# Fitting a nanobody to calpastatin

How can one binder satisfy charged side chains, exposed backbone and nonpolar rings at once? This site on calpastatin presents all three, across helices and loops. Covering its nonpolar surface displaces water, but polar groups buried along the way need new partners.

The target sequence is MTDSTDPHDLNRFVAAQRDAYDQALAELRAGRKRSHWMWYIFPQIEGLGFSALSRRYAITDRAEAEAYLRHPLLGTRLRECAEAVLAIDGRSAREILGAPDDRKLRSCATLFAGVSAPGSVFHRLLDRYFDGQPDPRTACRLGQGPGEASSGG

Our starting nanobody is QVQLVESGGGSVQAGGSLRLSCAASGVTVSTSGMGWFRQAPGKQREFVAAIPPGRGETYYADSVKGRFTITRDNAKNTMYLQMDSLKPEDTAVYYCNADTLNEGGDSGEYWGQGTQVTVSS

Predicted starting complex, target first:
């Protein structure tokens, strides 16, 4: 059950992405999400979603978010997907992802900006699609006050 | 219109078995995240089991591992929870949950009305 080499069980994301990642990236590059992969491509902090998969793929805390970004596969993929979203011209987050997945992108970007240096791809997502405004629920759970822009952790 | 309808609940003696069904309409079970939750009187709703879309791995709460099995039948658009070796602590209302992508491109989180499971000692 508990794996000392993977204390956060990040392998749950690796397994989930094995068959879904290429399609998710292709849809993002085409500018429109068309299949349901949000939970494990753009993860959120725990406590925001209540469905079975939202809970399974929730990031527990800052330590897990840091481990996710340092993971050689998962961190690379998250940055790649974020860059793909930034490269889309002429569409809002709502037009790319639909509702409420657009809000899940904001939550995801807030989480990972909170554990990244300023100017990260996650800060750029917030700036480009959300007027630089972090998700207040995510910021609160990270120990940042509601309404504060992420400082990049 | 999304509907999730649970059935198969009832009363059973400890050590017995039940199979819950969740018949879905308005969503496709094979392309949705599906799960079961339960709520005992006076307690918060708790996670029981999940099955992701496609070939992702099923996942179980520690309290039910080895006793409960989540499956789906794509042809019937139905999810199941096989519950074996039932204990009085499993007594609860069991809820089906779906997290799916709708035809308009929006996603949605849906819940059934629940089915009562009562396990007598």
């Amino acid at each position: 059950m508990t794996d000392s080499t993977d204390p956060h069980d990040l392998n749950r994301f690796v397994a989930a992405q094995r068959d879904a990642y290429d399609q998710a990236l292709a849809e993002l590059r085409a500018g429109r999400k068309r299949s349901h992969w949000m939970w494990y491509i753009f993860p959120q902090i725990e406590g925001l979603g209540f469905s079975a998969l939202s809970r399974r793929y929730a990031i527990t805390d800052r330590a897990e978010a840091e481990a996710y970004l340092r993971h050689p596969l998962l961190g690379t993929r998250l940055r790649e997907c974020a860059e793909a979203v930034l490269a889309i011209d002429g569409r809002s987050a709502r037009e790319i992802l639909g509702a409420p997945d657009d809000r899940k992108l904001r939550s995801c970007a807030t989480l990972f900006a909170g554990v990244s240096a300023p100017g990260s791809v996650f800060h750029r997502l917030l700036d480009r699609y959300f007027d630089g405004q972090p998700d207040p629920r995510t910021a609160c759970r990270l120990g940042q006050g509601p309404g504060e822009a992420s400082s990049g952790g | 219109q999304v509907q999730l309808v649970e059935s198969g609940g009832g009363s059973v003696q400890a050590g017995g078995s039940l199979r819950l069904s969740c018949a879905a309409s308005g969503v496709t079970v094979s392309t949705s995240g599906m799960g079961w939750f339960r709520q005992a009187p006076g307690k918060q709703r708790e996670f029981v089991a999940a099955i992701p879309p496609g070939r992702g791995e099923t996942y179980y709460a520690d309290s039910v591992k080895g006793r409960f099995t989540i499956t789906r039948d794509n042809a019937k658009n139905t999810m199941y929870l096989q519950m074996d070796s039932l204990k009085p602590e499993d007594t609860a209302v069991y809820y089906c949950n779906a997290d799916t992508l709708n035809e308009g491109g929006d996603s949605g989180e849906y819940w059934g009305q629940g089915t009562q499971v009562t396990v007598s000692s």

Numbering runs sequentially along each chain. None of these binders has been made or assayed, so every structure and outcome is a prediction. We compare each mutant with the template, the best design so far.

At the start, the nanobody's framework and CDR2 meet the target around A52, while CDR3 reaches target H36, W39 and A99.

## N to Y at position 97

The modelled interface deteriorates sharply. In the template, this CDR3 asparagine rests on target S51 and hydrogen-bonds to the backbone of A52. The mutant has no reliable pose; tyrosine may be too large to preserve that bond.

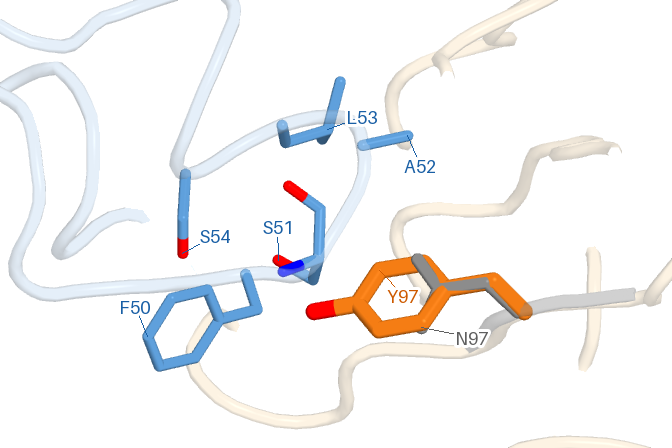
N to Y at 97, overlaid on the earlier pose near target S51 and A52, with the old side chain gray, the new orange and target residues blue. Dashes in these pictures mark polar contacts in a single prediction; the discussion ignores those that don't recur across predictions.

## G to R at position 35, Y to R at 59, L to R at 101

Together these are computed to be highly unfavorable. Binder G35 grazes target A52, Y59 lies against target R56, and L101 covers target R34 to H36. Crowding or repulsion from three new arginines is plausible, but no dependable pose emerges to tell us.

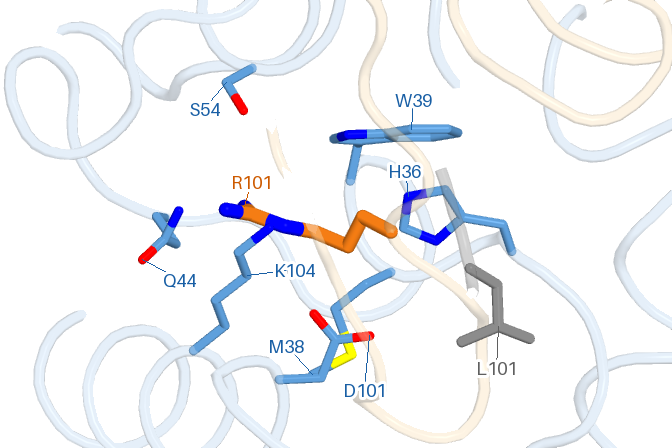
L to R at 101, overlaid on the earlier pose near target H36, W39 and D101.

## G to N at position 35, Y to F at 59, T to H at 100

Here the modelled interface deteriorates severely, leaving placement uncertain. Binder Y59 loses its hydroxyl, while G35 and T100, which skim target A52 and H36, both grow. We cannot separate their effects.

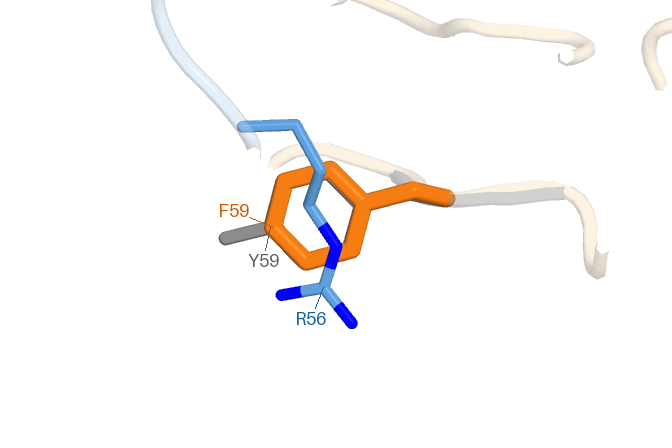
Y to F at 59, overlaid on the earlier pose beside target R56.

## R to S at position 55

This mutation is computed to be neutral. The CDR2 arginine hardly reaches target D19, whereas serine hydrogen-bonds to it. That bond brings no evident gain, so we keep the starting template.

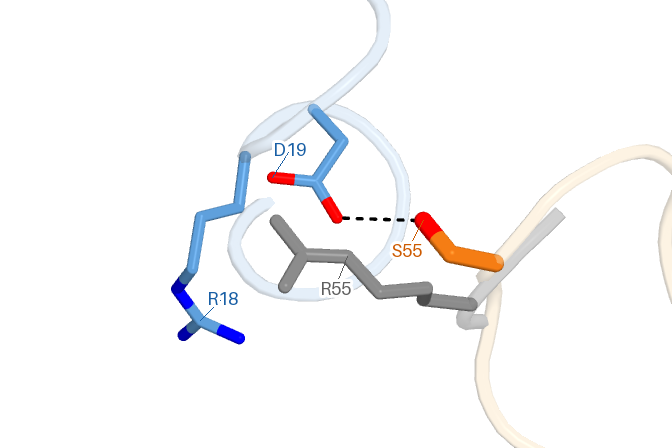
R to S at 55, with target R18 and D19.

## G to L at position 33

The computed effect is strongly unfavorable. This CDR1 glycine just brushes target W39 and L53. Leucine suits them chemically, yet yields no trustworthy pose, perhaps for lack of room.

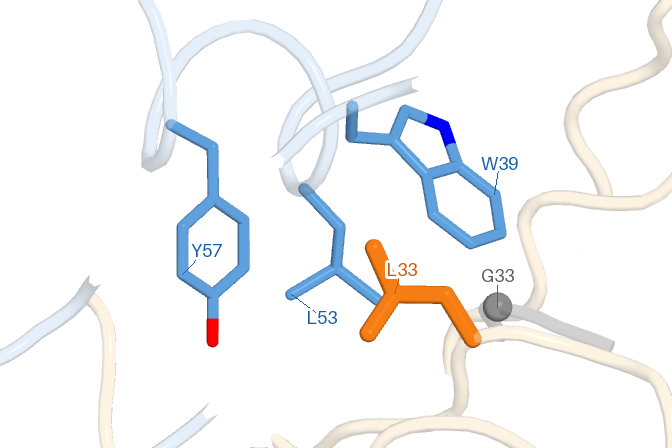
G to L at 33, with target W39, L53 and Y57.

## T to D at position 31, Y to F at 59, S to T at 107

The modelled interface improves, and this mutant becomes the template. Binder F59 extends its packing from target R56 to A52 and L53. Binder T107 keeps serine's hydrogen bonds to target A99 and D101 and adds packing on H36. Position 31 remains marginal.

The added nonpolar contact may explain the gain, though no mutation is isolated. F59 also appeared in an unfavorable combination, which now points suspicion at its companions there.

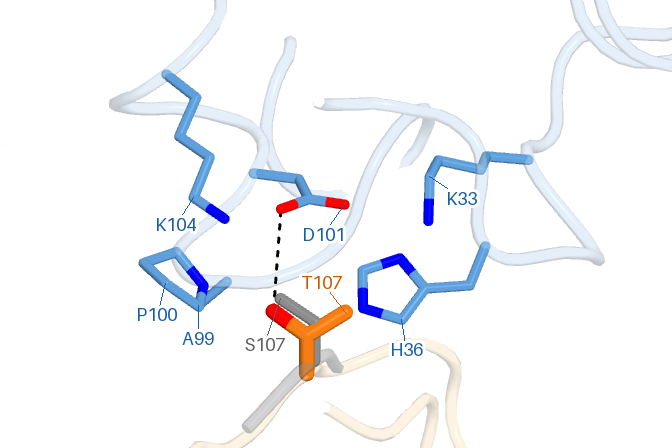
S to T at 107, with target H36, A99 and D101.

## E to L at position 57

The modelled interface is essentially unchanged, and the template stays. The CDR2 glutamate only skims target A15 and R18, and leucine finds no lasting contact.

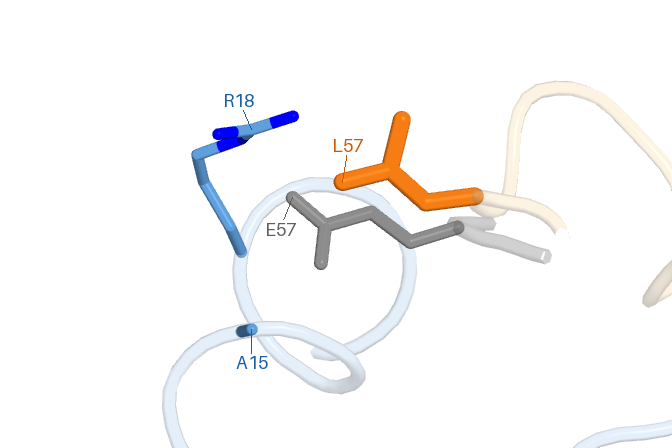
E to L at 57, with target A15 and R18.

## P to Q at position 52, G to R at 104, E to K at 109

This combination is computed to be very unfavorable. In the template, P52 and G104 lightly touch target L53 and R32, and E109 packs against target F50 and S51. No credible pose results. Added positive charge or altered loop shape could be responsible.

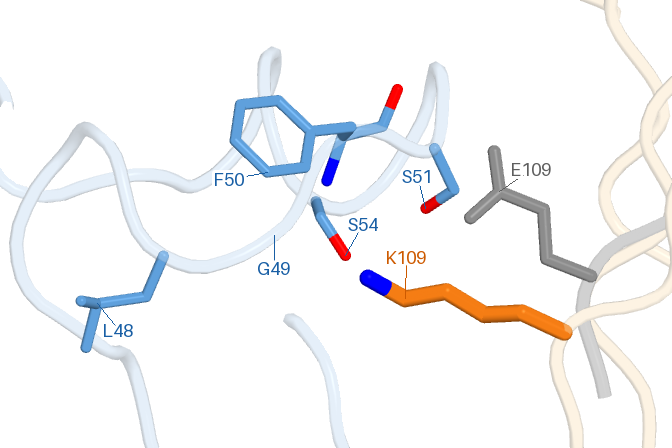
E to K at 109, with target F50 and S51.

## P to I at position 52, R to S at 55, E to L at 57

With these, the modelled interface improves, and all three enter the template. Where proline grazed target L53, isoleucine packs against both L53 and A16. Binder S55 now rests on target D19, and L57 on target A15.

Those two mutations were neutral alone, suggesting that isoleucine either supplies the gain or helps seat its neighbors.

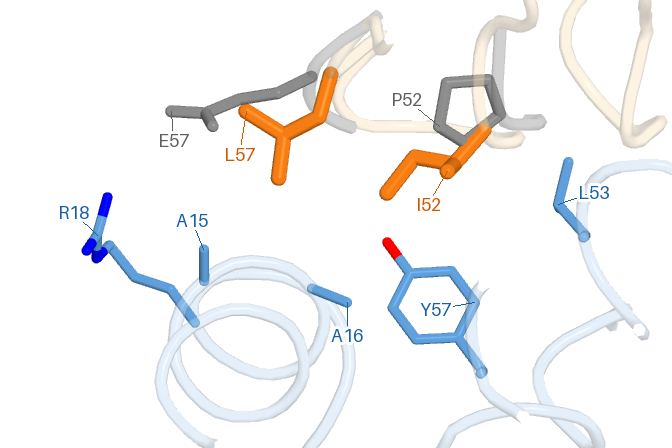
P to I at 52 and E to L at 57, with target A15, A16 and L53.

## A to L at position 50, P to N at 53, S to Q at 55

The modelled interface deteriorates. Binder L50 turns a light touch into packing on target A52, L53 and R56, but F59 loses A52 and L53, as though displaced. Binder positions 53 and 55 also let go of target W39 and D19. The new packing apparently cannot repay these losses.

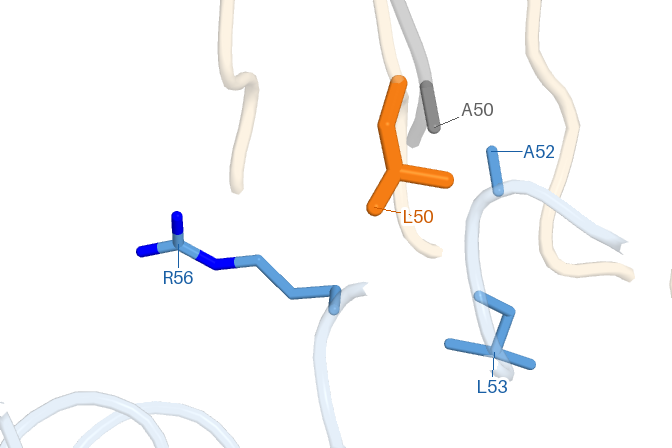
A to L at 50, with target A52, L53 and R56.

## D to I at position 106

On its own, this is computed to be strongly unfavorable. The CDR3 aspartate packs on target A99 and hydrogen-bonds to its backbone. Isoleucine's side chain cannot make that bond and scarcely reaches A99. Binder L101 also loses target R34, suggesting that aspartate steadies the loop.

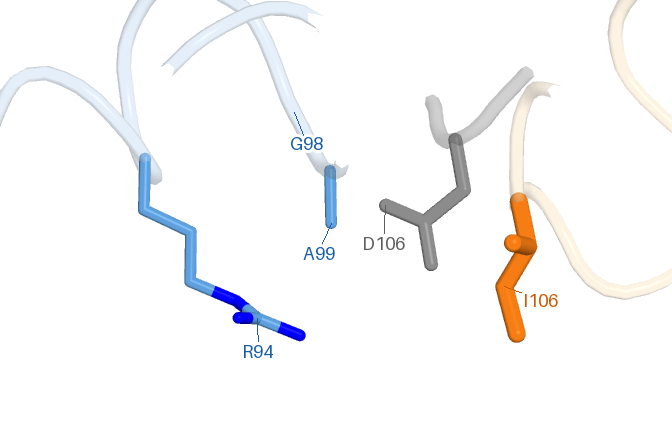
D to I at 106, with target R94, G98 and A99.

## D to F at position 31, L to G at 101, D to A at 106

The modelled interface deteriorates greatly, and the pose shifts. Binder F31, like aspartate, only brushes target H36. Glycine gives up leucine's cover of target R34 to H36, and alanine trades the A99 bond for a backbone bond to target R103. Several CDR2 contacts vanish too, possibly because CDR3 no longer anchors the binder.

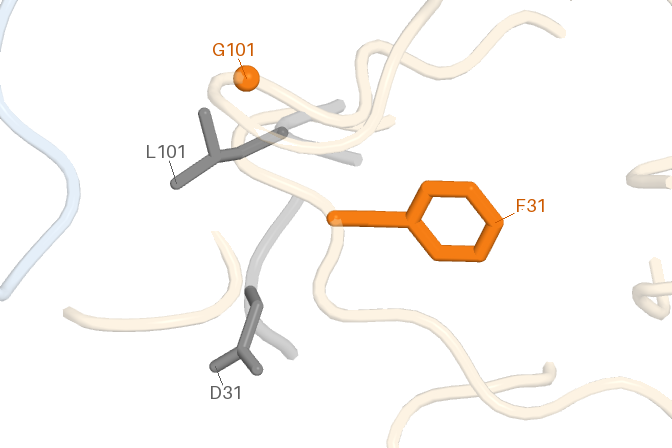
L to G at 101 and D to F at 31, with the old binder overlaid on the new pose.

## F to E at position 59

Computation finds this highly unfavorable. Glutamate forms a salt bridge with target R56 but abandons A52 and L53, which phenylalanine covers. An ion pair seems a poor exchange for that nonpolar packing.

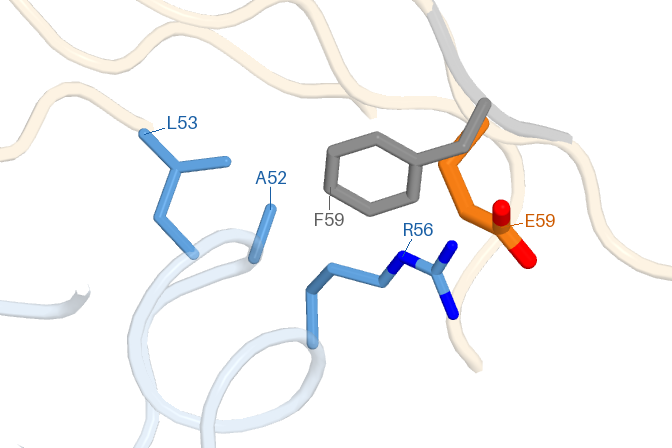
F to E at 59, with target A52, L53 and R56.

## P to V at position 53, D to M at 106, E to S at 109

The modelled interface deteriorates drastically, with no convincing pose. The mutations remove binder P53 from target W39, D106 from target A99, and E109 from its faint contact with target S51. Losing the aspartate might alone suffice.

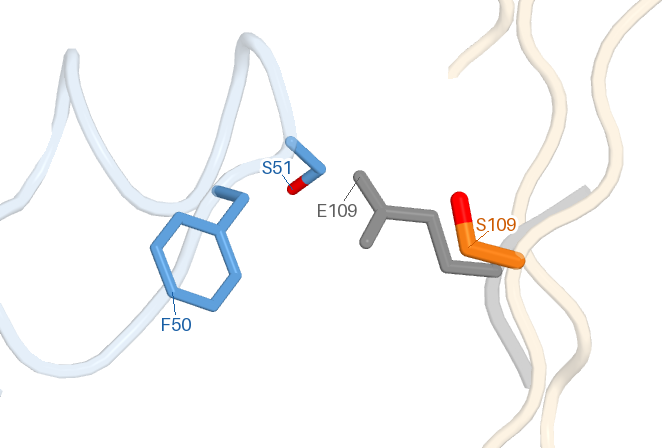
E to S at 109, overlaid on the earlier pose near target F50 and S51.

## P to Y at position 53, S to N at 55, D to L at 106

These are computed to be very unfavorable, and placement is unresolved. Larger side chains replace those resting on target W39 and D19, while leucine cannot supply aspartate's bond to target A99. Any of these could contribute.

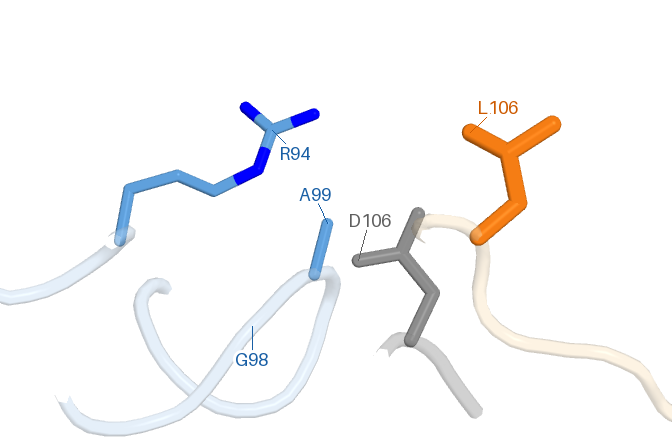
D to L at 106, overlaid on the earlier pose near target R94 and A99.

## D to V at position 31, L to R at 57, D to N at 106

We see the modelled interface deteriorate sharply as the pose moves. Binder V31 gains packing on target H36. Binder R57 retains target A15 but brings positive charge near target R18. Asparagine, despite resembling aspartate, holds no contact at 106, hinting that charge matters there.

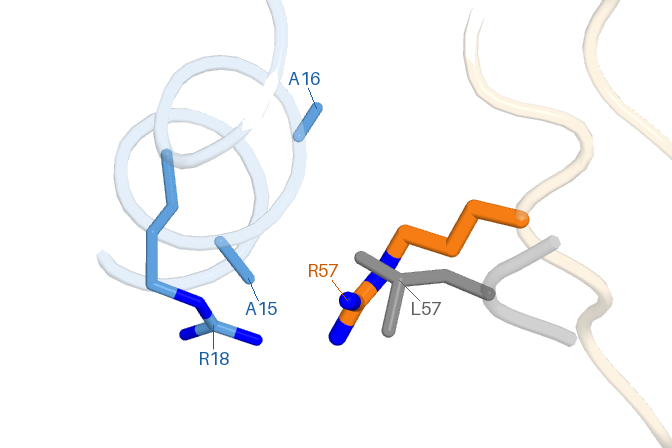
L to R at 57, with target A15, A16 and R18.

## I to F at position 52, F to V at 59, T to S at 107

The computed result is heavily unfavorable, without a reliable pose. Binder position 52 grows beside target A16 and L53, position 59 shrinks over target A52, L53 and R56, and position 107 loses a methyl group by target H36. Each could spoil a close fit.

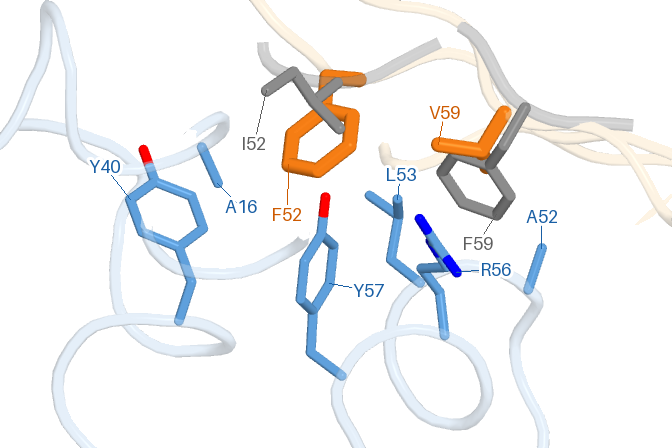
I to F at 52 and F to V at 59, with target A16, L53 and R56.

## T to P at position 58

The modelled interface improves, and proline joins the template. Neither residue holds a target contact, so contacts at this position offer no explanation. Proline may stiffen the backbone between binder L57 and F59.

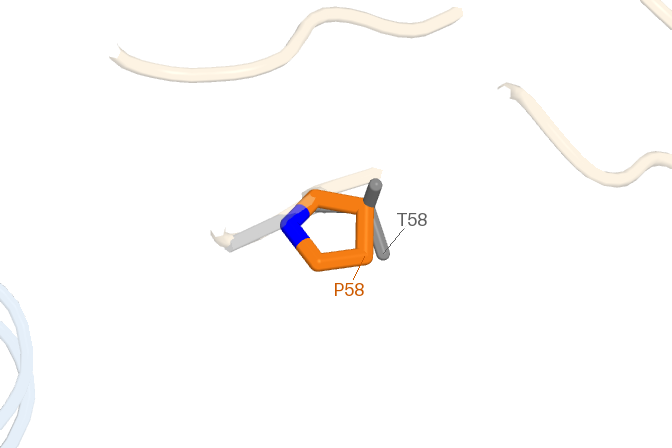
T to P at 58, with no target residue near enough to draw.

## What this target asks of a binder

That mutant is the best overall, with a confidently modelled interface computed to be far more favorable than the starting one. It carries D31, I52, S55, L57, P58, F59 and T107.

Its sequence is QVQLVESGGGSVQAGGSLRLSCAASGVTVSDSGMGWFRQAPGKQREFVAAIIPGSGLPFYADSVKGRFTITRDNAKNTMYLQMDSLKPEDTAVYYCNADTLNEGGDTGEYWGQGTQVTVSS

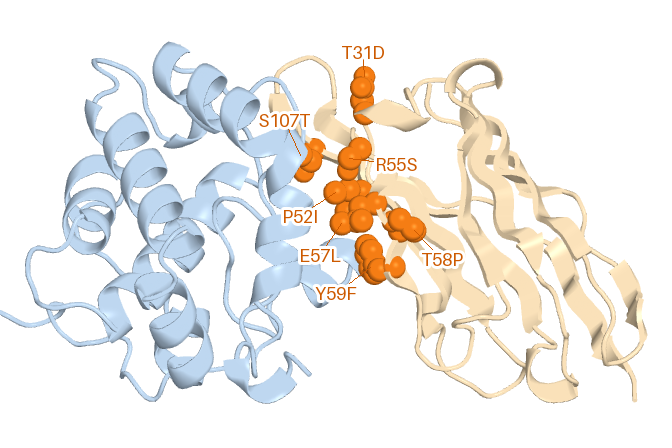
The final complex, with the target pale blue, the binder pale orange and mutated side chains as orange spheres.

In CDR2, the predictions favor fitted nonpolar side chains: I52 against target A16, L53 and Y57, P53 against H36 and W39, L57 against A15, and F59 over A52, L53 and R56. A small S55 meets target D19, proline suits position 58, and framework F37 and F47 flank target A52.

In CDR3, they favor precise polar contacts supported by packing. Binder D106 bonds to the backbone of target A99 and, in the final model, forms a salt bridge with R94. Binder D99 hydrogen-bonds to target H36, T107 packs on H36 and pairs with A99 backbone to backbone, and L101 covers target R34 to H36.

They argue against bulk at binder positions 33 and 97, against trading F59's ring for a charge, and against replacing D106. Added arginines also fare badly, though only combinations support that warning.